Variants of a minibinder against an Azospirillum DUF305 protein

The target was a DUF305 domain-containing protein from Azospirillum: MMQGQGMHQGQRAQNMPKDPASRAYMQSMQKMNRDMRSKRMIGDADADFARMMAAHHQGAIDMAHIELQYGKDPDLKAMAQKMIDDQTKEVQQLQDWMKQHPAKQAAK

The starting design was a 66-residue minibinder: MTTAEILRRIWDSWRRDDREFLEMLERRRGADGIDEVIRQFEEWRREHDEIFARLARLIEEEERNS

This is the structural model for those sequences.
Amino acid sequence: MMQGQGMHQGQRAQNMPKDPASRAYMQSMQKMNRDMRSKRMIGDADADFARMMAAHHQGAIDMAHIELQYGKDPDLKAMAQKMIDDQTKEVQQLQDWMKQHPAKQAAK
Amino acid sequence: MTTAEILRRIWDSWRRDDREFLEMLERRRGADGIDEVIRQFEEWRREHDEIFARLARLIEEEERNS
């Protein structure tokens, strides 16, 4: 059996919500916090901004998908879909921005 | 358009999206665990706001020197 005789042992956090949607949100927030804390600022403000903003957008998109998956309220689902659409456009803007402004200080 | 102007527009859009997301989470009040999710999101937002303010200052200084 995959190392999973127990479950993934690090997942037995003592503050886990009982509600499945809240648990999914909590896990997404923990992943976002880990991704943010693992990024080291390299001194190129453009690259540091773009990488951190992209991580934020990815987390927001993931949480909006959680609302679409678990939510029953049509108004909240419409808000979640709009957030996905808007955040996807902003991710494209960030990617275009990075292509136009490559990290010139990173080579140091 | 300058780098600082583009960053400010994205930052303003980002704050608006975060505010809308908080409203969406607050409509779920009463569900087990939502208060903790909201608390973590607000803390995460505060840390980001501090980081982005610092990056915006560095970018504005770099444009003044270039």
């Amino acid at each position: 059996m995959m190392q999973g005789q127990g479950m993934h042992q690090g997942q037995r956090a003592q503050n886990m919500p009982k509600d499945p949607a809240s648990r999914a949100y909590m896990q997404s927030m923990q992943k976002m916090n880990r991704d943010m804390r693992s990024k080291r600022m390299i001194g190129d403000a453009d690259a540091d901004f773009a990488r951190m903003m992209a991580a934020h957008h990815q987390g927001a998109i993931d949480m909006a998908h959680i609302e679409l998956q678990y939510g029953k309220d049509p108004d909240l689902k419409a808000m979640a879909q709009k957030m996905i659409d808007d955040q996807t456009k902003e991710v494209q803007q960030l990617q275009d921005w990075m292509k136009q402004h490559p990290a010139k200080q990173a080579a140091k | 358009m300058t780098t600082a102007e583009i960053l400010r527009r994205i930052w303003d859009s980002w704050r608006r999206d975060d505010r809308e997301f908080l409203e969406m989470l607050e409509r779920r009040r009463g569900a087990d665990g939502i208060d903790e999710v909201i608390r973590q999101f607000e803390e995460w937002r505060r840390e980001h706001d501090e980081i982005f303010a610092r990056l915006a200052r560095l970018i504005e200084e770099e444009e003044r020197n270039s």

The site was mostly helical and rich in methionine. The binder's two helices lay across a nonpolar surface that included target Met29, Phe49, Met53, Met63 and Met83, interspersed with polar residues such as Asn33, His56 and Glu90. All structures and binding effects described here were computed, not measured. Each mutant was built on the running best, initially the starting design.

(1) Glutamate in place of Ile6 was combined with histidine in place of Asp17. Ile6 had rested on target Trp97, and Asp17 had hydrogen-bonded to target Gln87 near the like-charged Glu90. Judged against the running best, the pair conferred no appreciable change in predicted binding and was dropped. His17 touched target Met83 and Gln87 and hydrogen-bonded to Asp86, while Glu6 only grazed Trp97, so a gain may have offset a loss.

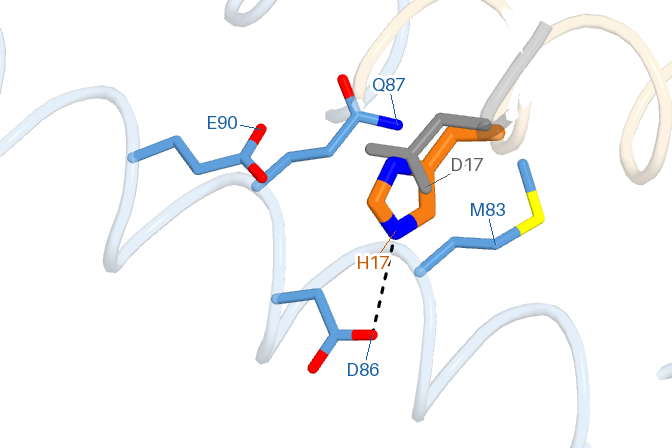
Histidine in place of Asp17, with the old side chain gray, the new one orange, and target Met83, Asp86, Gln87 and Glu90 blue. Throughout, dashed lines are the polar contacts of just the one model drawn; only those that persist from model to model count as bonds in the text.

(2) Leucine in place of Thr3 accompanied tyrosine in place of Arg28. Thr3 had touched target Asp46 and Trp97, and Arg28 had formed a salt bridge with target Glu67. With these changes, the binder was expected to bind less tightly, and neither was kept. The complex could not be modelled reliably, although losing the charge pair was a plausible cause.

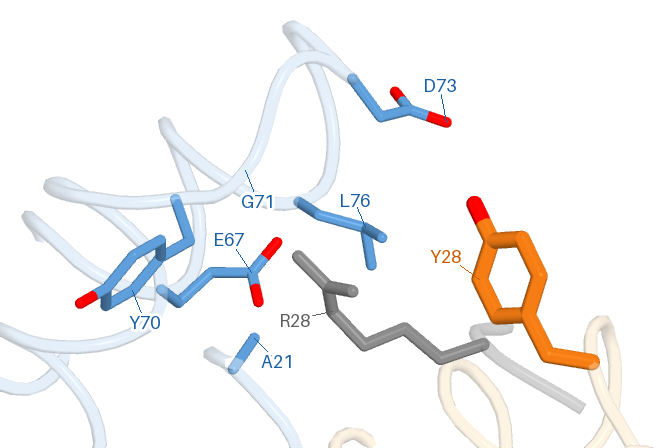
Tyrosine in place of Arg28, near target Glu67, Tyr70 and Asp73.

(3) Methionine was put in place of Gln40, which had brushed target Met26 and Met29. Carrying it, the binder formed a weaker predicted interaction than the running best, so Gln40 stayed. No dependable binding geometry emerged, and the original contacts did not explain the decline.

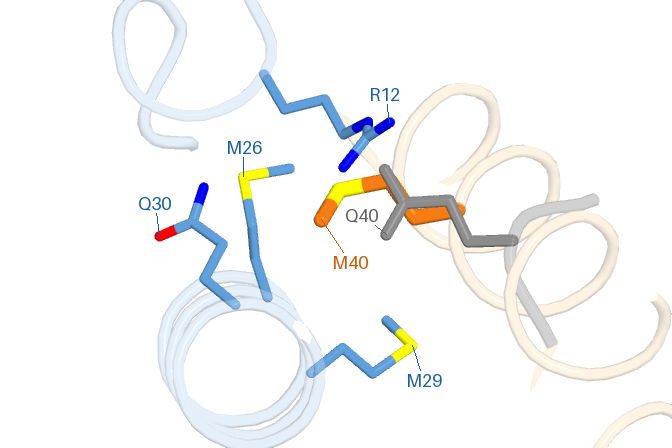
Methionine in place of Gln40, near target Met26, Met29 and Gln30.

(4) Histidine was put in place of Arg28, the partner of target Glu67. Taken alone, this change was predicted to loosen binding, and it was discarded. The binder's placement was uncertain, but histidine, like tyrosine, is mostly uncharged, suggesting that arginine's positive charge mattered here.

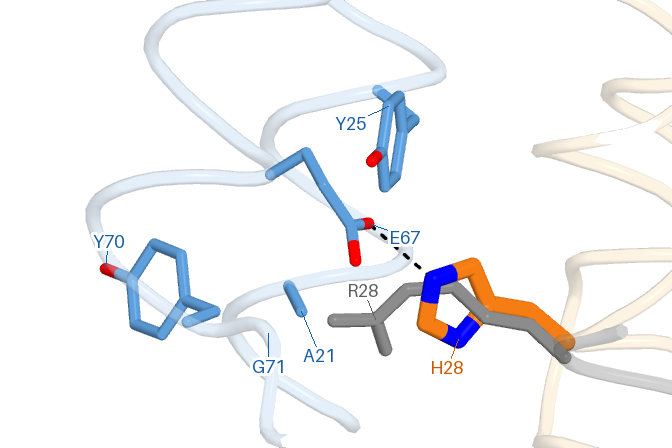
Histidine in place of Arg28, near target Tyr25, Glu67 and Tyr70.

(5) Serine in place of Asp18 came with histidine in place of Leu55. Asp18 had hydrogen-bonded to target His56, and Leu55 had lain against target Asp48 and Phe49. Computed affinity turned out lower, and the running best stood. Without a trustworthy model of the complex, a lost hydrogen bond and poorer nonpolar packing both remained possible causes.

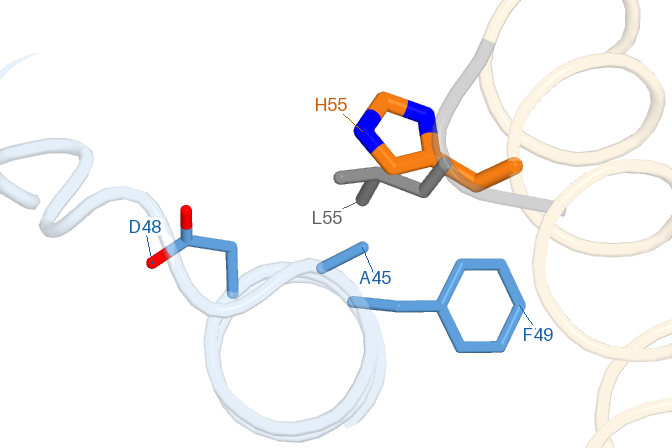
Histidine in place of Leu55, near target Ala45, Asp48 and Phe49.

(6) Aspartate was put in place of Trp44, which had contacted target Met29, Met32 and His56 and hydrogen-bonded to Asn33. Predicted binding improved greatly, and this mutant became the running best. Asp44 kept only the bond to Asn33. Elsewhere, binder Arg28 switched its salt bridge from target Glu67 to Asp19, binder Ala31 also reached Asp19, and binder Thr3 hydrogen-bonded to target Trp97. The bulky indole may have hindered the binder from settling, whereas a short polar group could satisfy Asn33 without crowding.

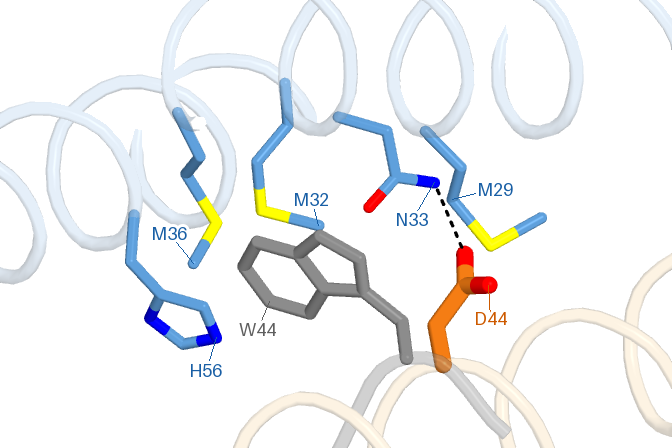
Aspartate in place of Trp44, near target Met29, Met32, Asn33 and His56.

(7) This mutant had phenylalanine in place of Ile6, glycine in place of Trp14 and alanine in place of Asp17. On the target, Ile6 had by now only skimmed Trp97, Trp14 had packed against and hydrogen-bonded to His56, and Asp17 had engaged Met83 and Gln87. Judged against the running best, the trio conferred much better predicted binding and was carried forward. Phe6 nestled against target Gln93, Leu94 and Trp97, while Gly14 and Ala17 made little contact. Binder Ile10 reached target His57, and binder Ser13 and Asp18 gained hydrogen bonds to target Gln87 and His56, respectively. Better aromatic packing and reduced central bulk may both have helped, but their effects were not separated.

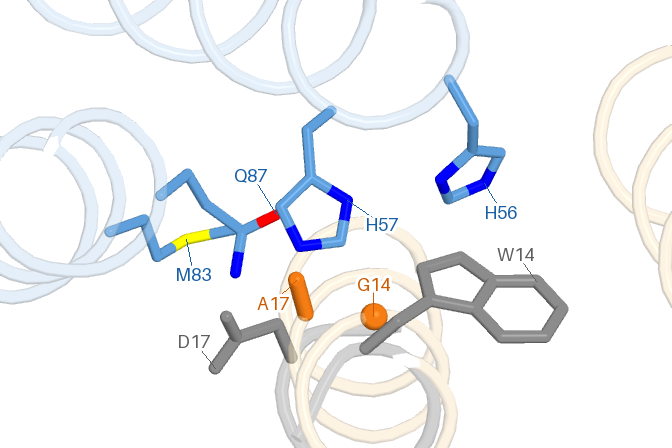
Glycine in place of Trp14 and alanine in place of Asp17, near target His56, His57, Met83 and Gln87.

(8) Isoleucine in place of Glu20 was paired with leucine in place of Phe52. Glu20 had touched target Met79, and Phe52 had sat among target Met36, Phe49, Met52 and Met53. With both changes, the binder was expected to bind about as tightly, and they were not adopted. Ile20 added target Met83, while Leu52 kept every partner but Met36, apparently preserving enough nonpolar packing.

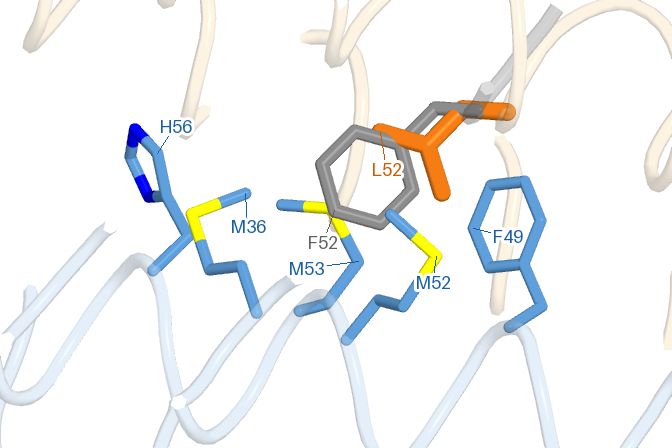
Leucine in place of Phe52, near target Met36, Phe49, Met52 and Met53.

(9) Tyrosine in place of Phe21 came with isoleucine in place of Ala56. Phe21 had contacted target Met63 and Met83, and Ala56 had scarcely reached target Phe49. Carrying both, the binder formed a modelled interaction that roughly matched that of the running best, which was retained. Tyr21 added target Tyr25 and Ile56 leaned on Phe49, but contacts lost by binder Ile10 and Leu58 may have cancelled any benefit.

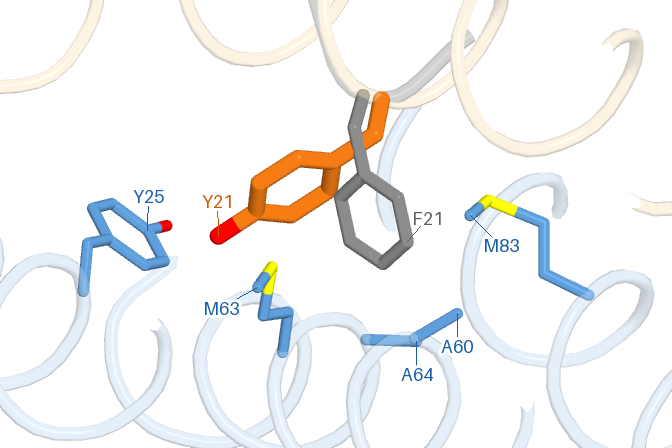
Tyrosine in place of Phe21, near target Tyr25, Met63 and Met83.

(10) Arginine was put in place of Leu58, which had rested on target Ala45. Taken alone, this variant was predicted to bind about as tightly as the running best and was set aside. Arg58 kept that contact and hydrogen-bonded to the backbone of target Gly43, a peripheral bond perhaps worth little in competition with water.

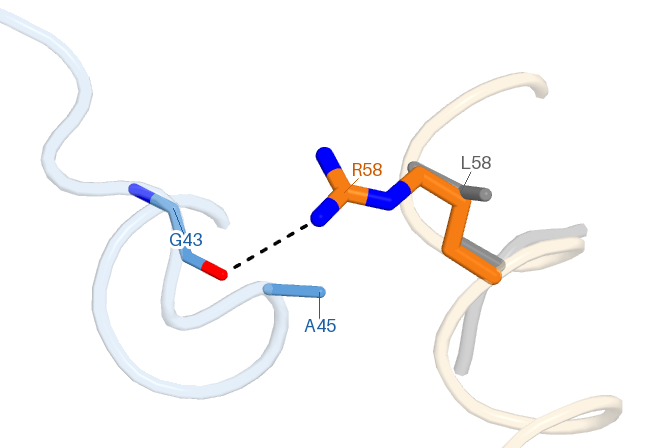
Arginine in place of Leu58, near target Gly43 and Ala45.

(11) Histidine was put in place of Ala17, which had lightly touched target Met83 and Gln87. Computed affinity turned out essentially unchanged, so alanine remained. His17 packed against both residues and hydrogen-bonded to target Asp86, but binder Ser13 lost its bond to Gln87, possibly an even trade. A small side chain thus seemed unnecessary here.

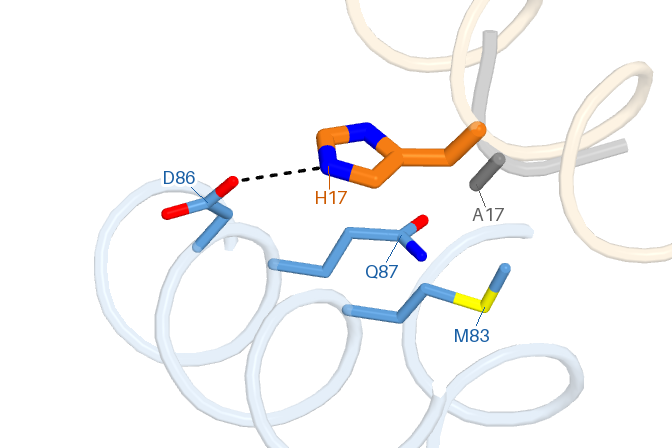
Histidine in place of Ala17, near target Met83, Asp86 and Gln87.

(12) This mutant carried asparagine in place of Ile10, glutamine in place of Asp18 and methionine in place of Phe52. Ile10 had fitted among target Met53, His57, Glu90 and Leu94, Asp18 had bonded to target His56, and Phe52 had occupied the cluster around target Phe49. Predicted binding deteriorated sharply, and the changes were rejected. Asn10 retained only Leu94, whereas Gln18 still bonded to His56 and Met52 lost only target Met36. A polar amide in the partly nonpolar pocket at position 10 was the likeliest cause, though it was not tested alone.

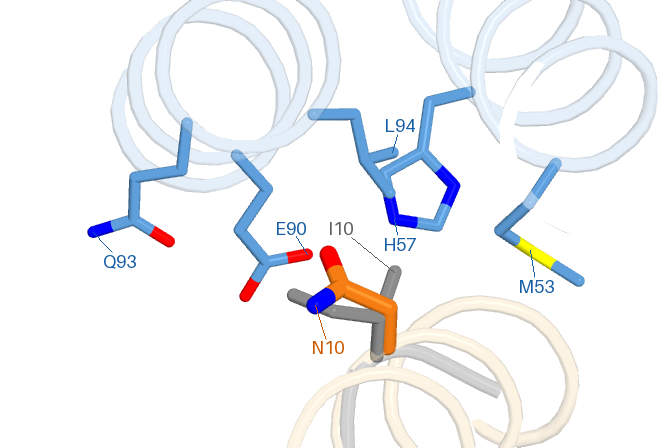
Asparagine in place of Ile10, near target Met53, His57, Glu90 and Leu94.

(13) Alanine in place of Leu7, valine in place of Ile10 and threonine in place of Ile34 came together. Leu7 had touched target Phe49, Ile10 had filled the pocket just described, and Ile34 had grazed target Ser22. Judged against the running best, they conferred no clear change in predicted binding and were not kept. Ala7 still met Phe49, Val10 contacted target Phe49, Met53 and Glu90, and Thr34 hydrogen-bonded to Ser22. Binder Arg9 gained a salt bridge to Glu90, so new polar contacts may have compensated for the smaller side chains.

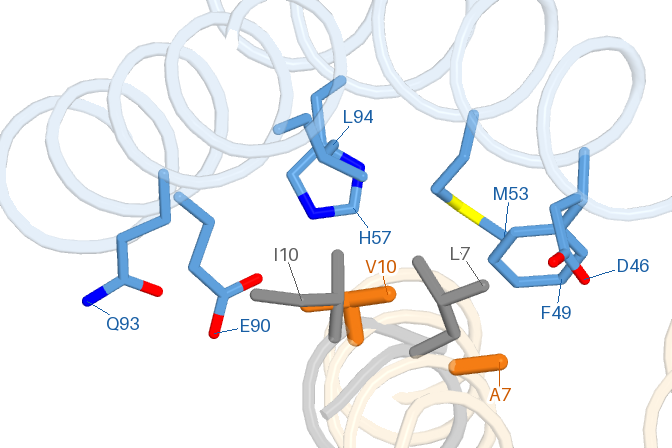
Valine in place of Ile10 and alanine in place of Leu7, near target Phe49, Met53, Glu90 and Leu94.

(14) Isoleucine in place of Phe21 was combined with arginine in place of Leu58. Phe21 had lain against target Met63 and Met83, and Leu58 against target Ala45. With this pair, the binder was expected to bind more tightly, and it became the running best. Ile21 kept both methionines and added target Ala60, while Arg58 again bonded to target Gly43. Since Arg58 alone had been neutral, Ile21 probably supplied the gain, perhaps because its branched chain fitted better than a flat ring.

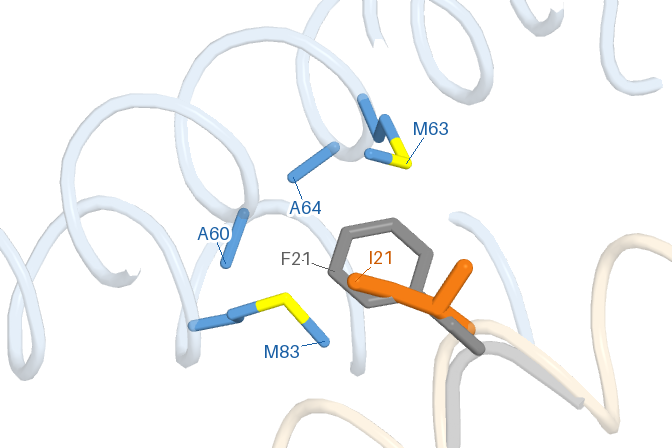
Isoleucine in place of Phe21, near target Ala60, Met63 and Met83.

(15) This mutant had glutamate in place of Gly33, tyrosine in place of Phe52 and threonine in place of Ile59. Gly33, in the binder's loop, had brushed target Pro17 and Ser22, Phe52 had held its four nonpolar partners, and Ile59 had covered target Ala45, Asp46 and Phe49. Carrying these changes, the binder formed a far weaker predicted interaction, and none was retained. Glu33 found no stable partner, Tyr52 kept only Phe49, and Thr59 traded its packing for a hydrogen bond to Asp46. Binder Ala31 and Asp32 also lost contacts. Hydroxyl groups probably suited the nonpolar patch poorly, though a disturbed loop could also have contributed.

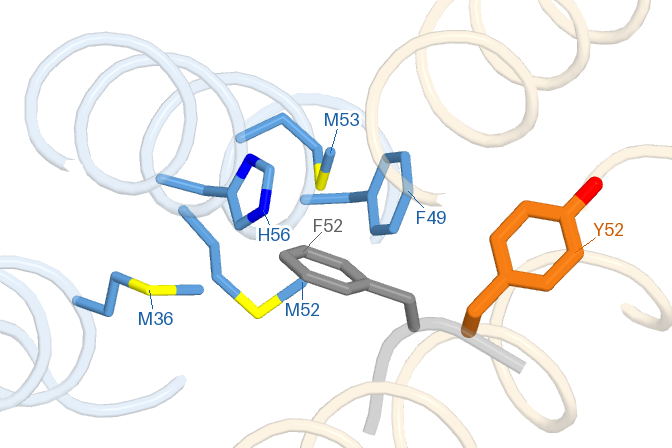
Tyrosine in place of Phe52, near target Met36, Phe49, Met52 and Met53.

(16) Serine was put in place of Arg58, which had bonded to the backbone of target Gly43 and touched Ala45. Taken alone, this variant was predicted to bind about as tightly as the running best, and Arg58 stayed. Ser58 lost the bond and hardly reached Ala45, supporting the inference that this position contributed little.

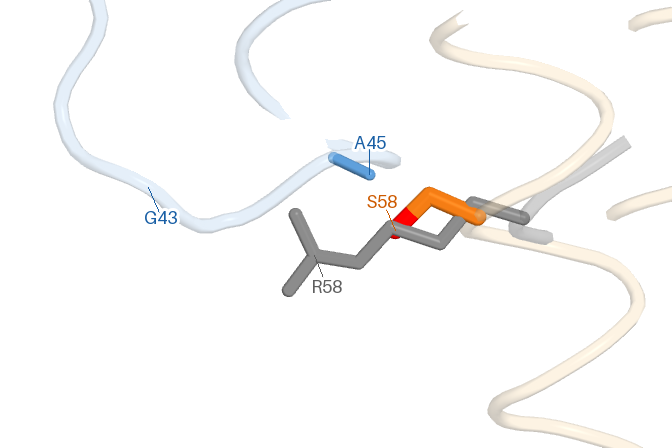
Serine in place of Arg58, near target Gly43 and Ala45.

The best design overall was mutant 14, predicted to bind far better than the start: MTTAEFLRRIWDSGRRADREILEMLERRRGADGIDEVIRQFEEDRREHDEIFARLARRIEEEERNS

It differed from the starting binder in carrying Phe6, Gly14, Ala17, Ile21, Asp44 and Arg58.

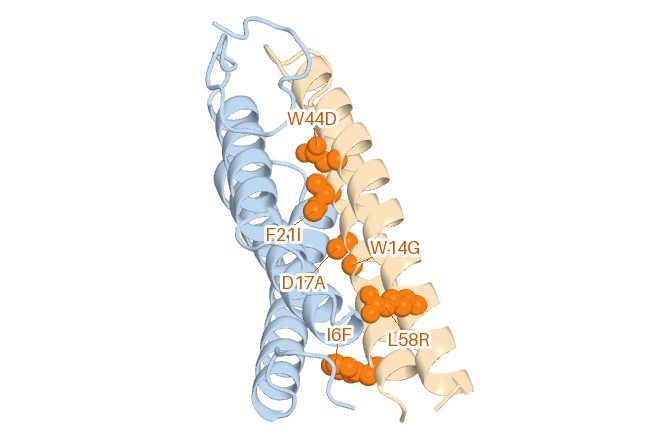
The final complex, with the target pale blue, the binder pale orange, and side chains that differ from the start as orange spheres.

The predictions favored a binder that covered the target's nonpolar patches without crowding the middle of the site. On the first helix, this meant an aromatic residue at position 6 against target Leu94 and Trp97, isoleucine or valine at 10 against target Met53, and isoleucine at 21 among target Ala60, Met63 and Met83. On the second, it meant nonpolar residues at 52, 55 and 59 around target Phe49, and a short aspartate at 44 facing target Asn33. The predictions also favored keeping binder Arg28 near a target carboxylate, Asp18 beside target His56, and glutamine at 40, while positions 17 and 58 were permissive. They argued against tryptophan at 44 and, less certainly because those changes came in groups, against bulk at 14 and polar groups at 10, 52, 55 and 59.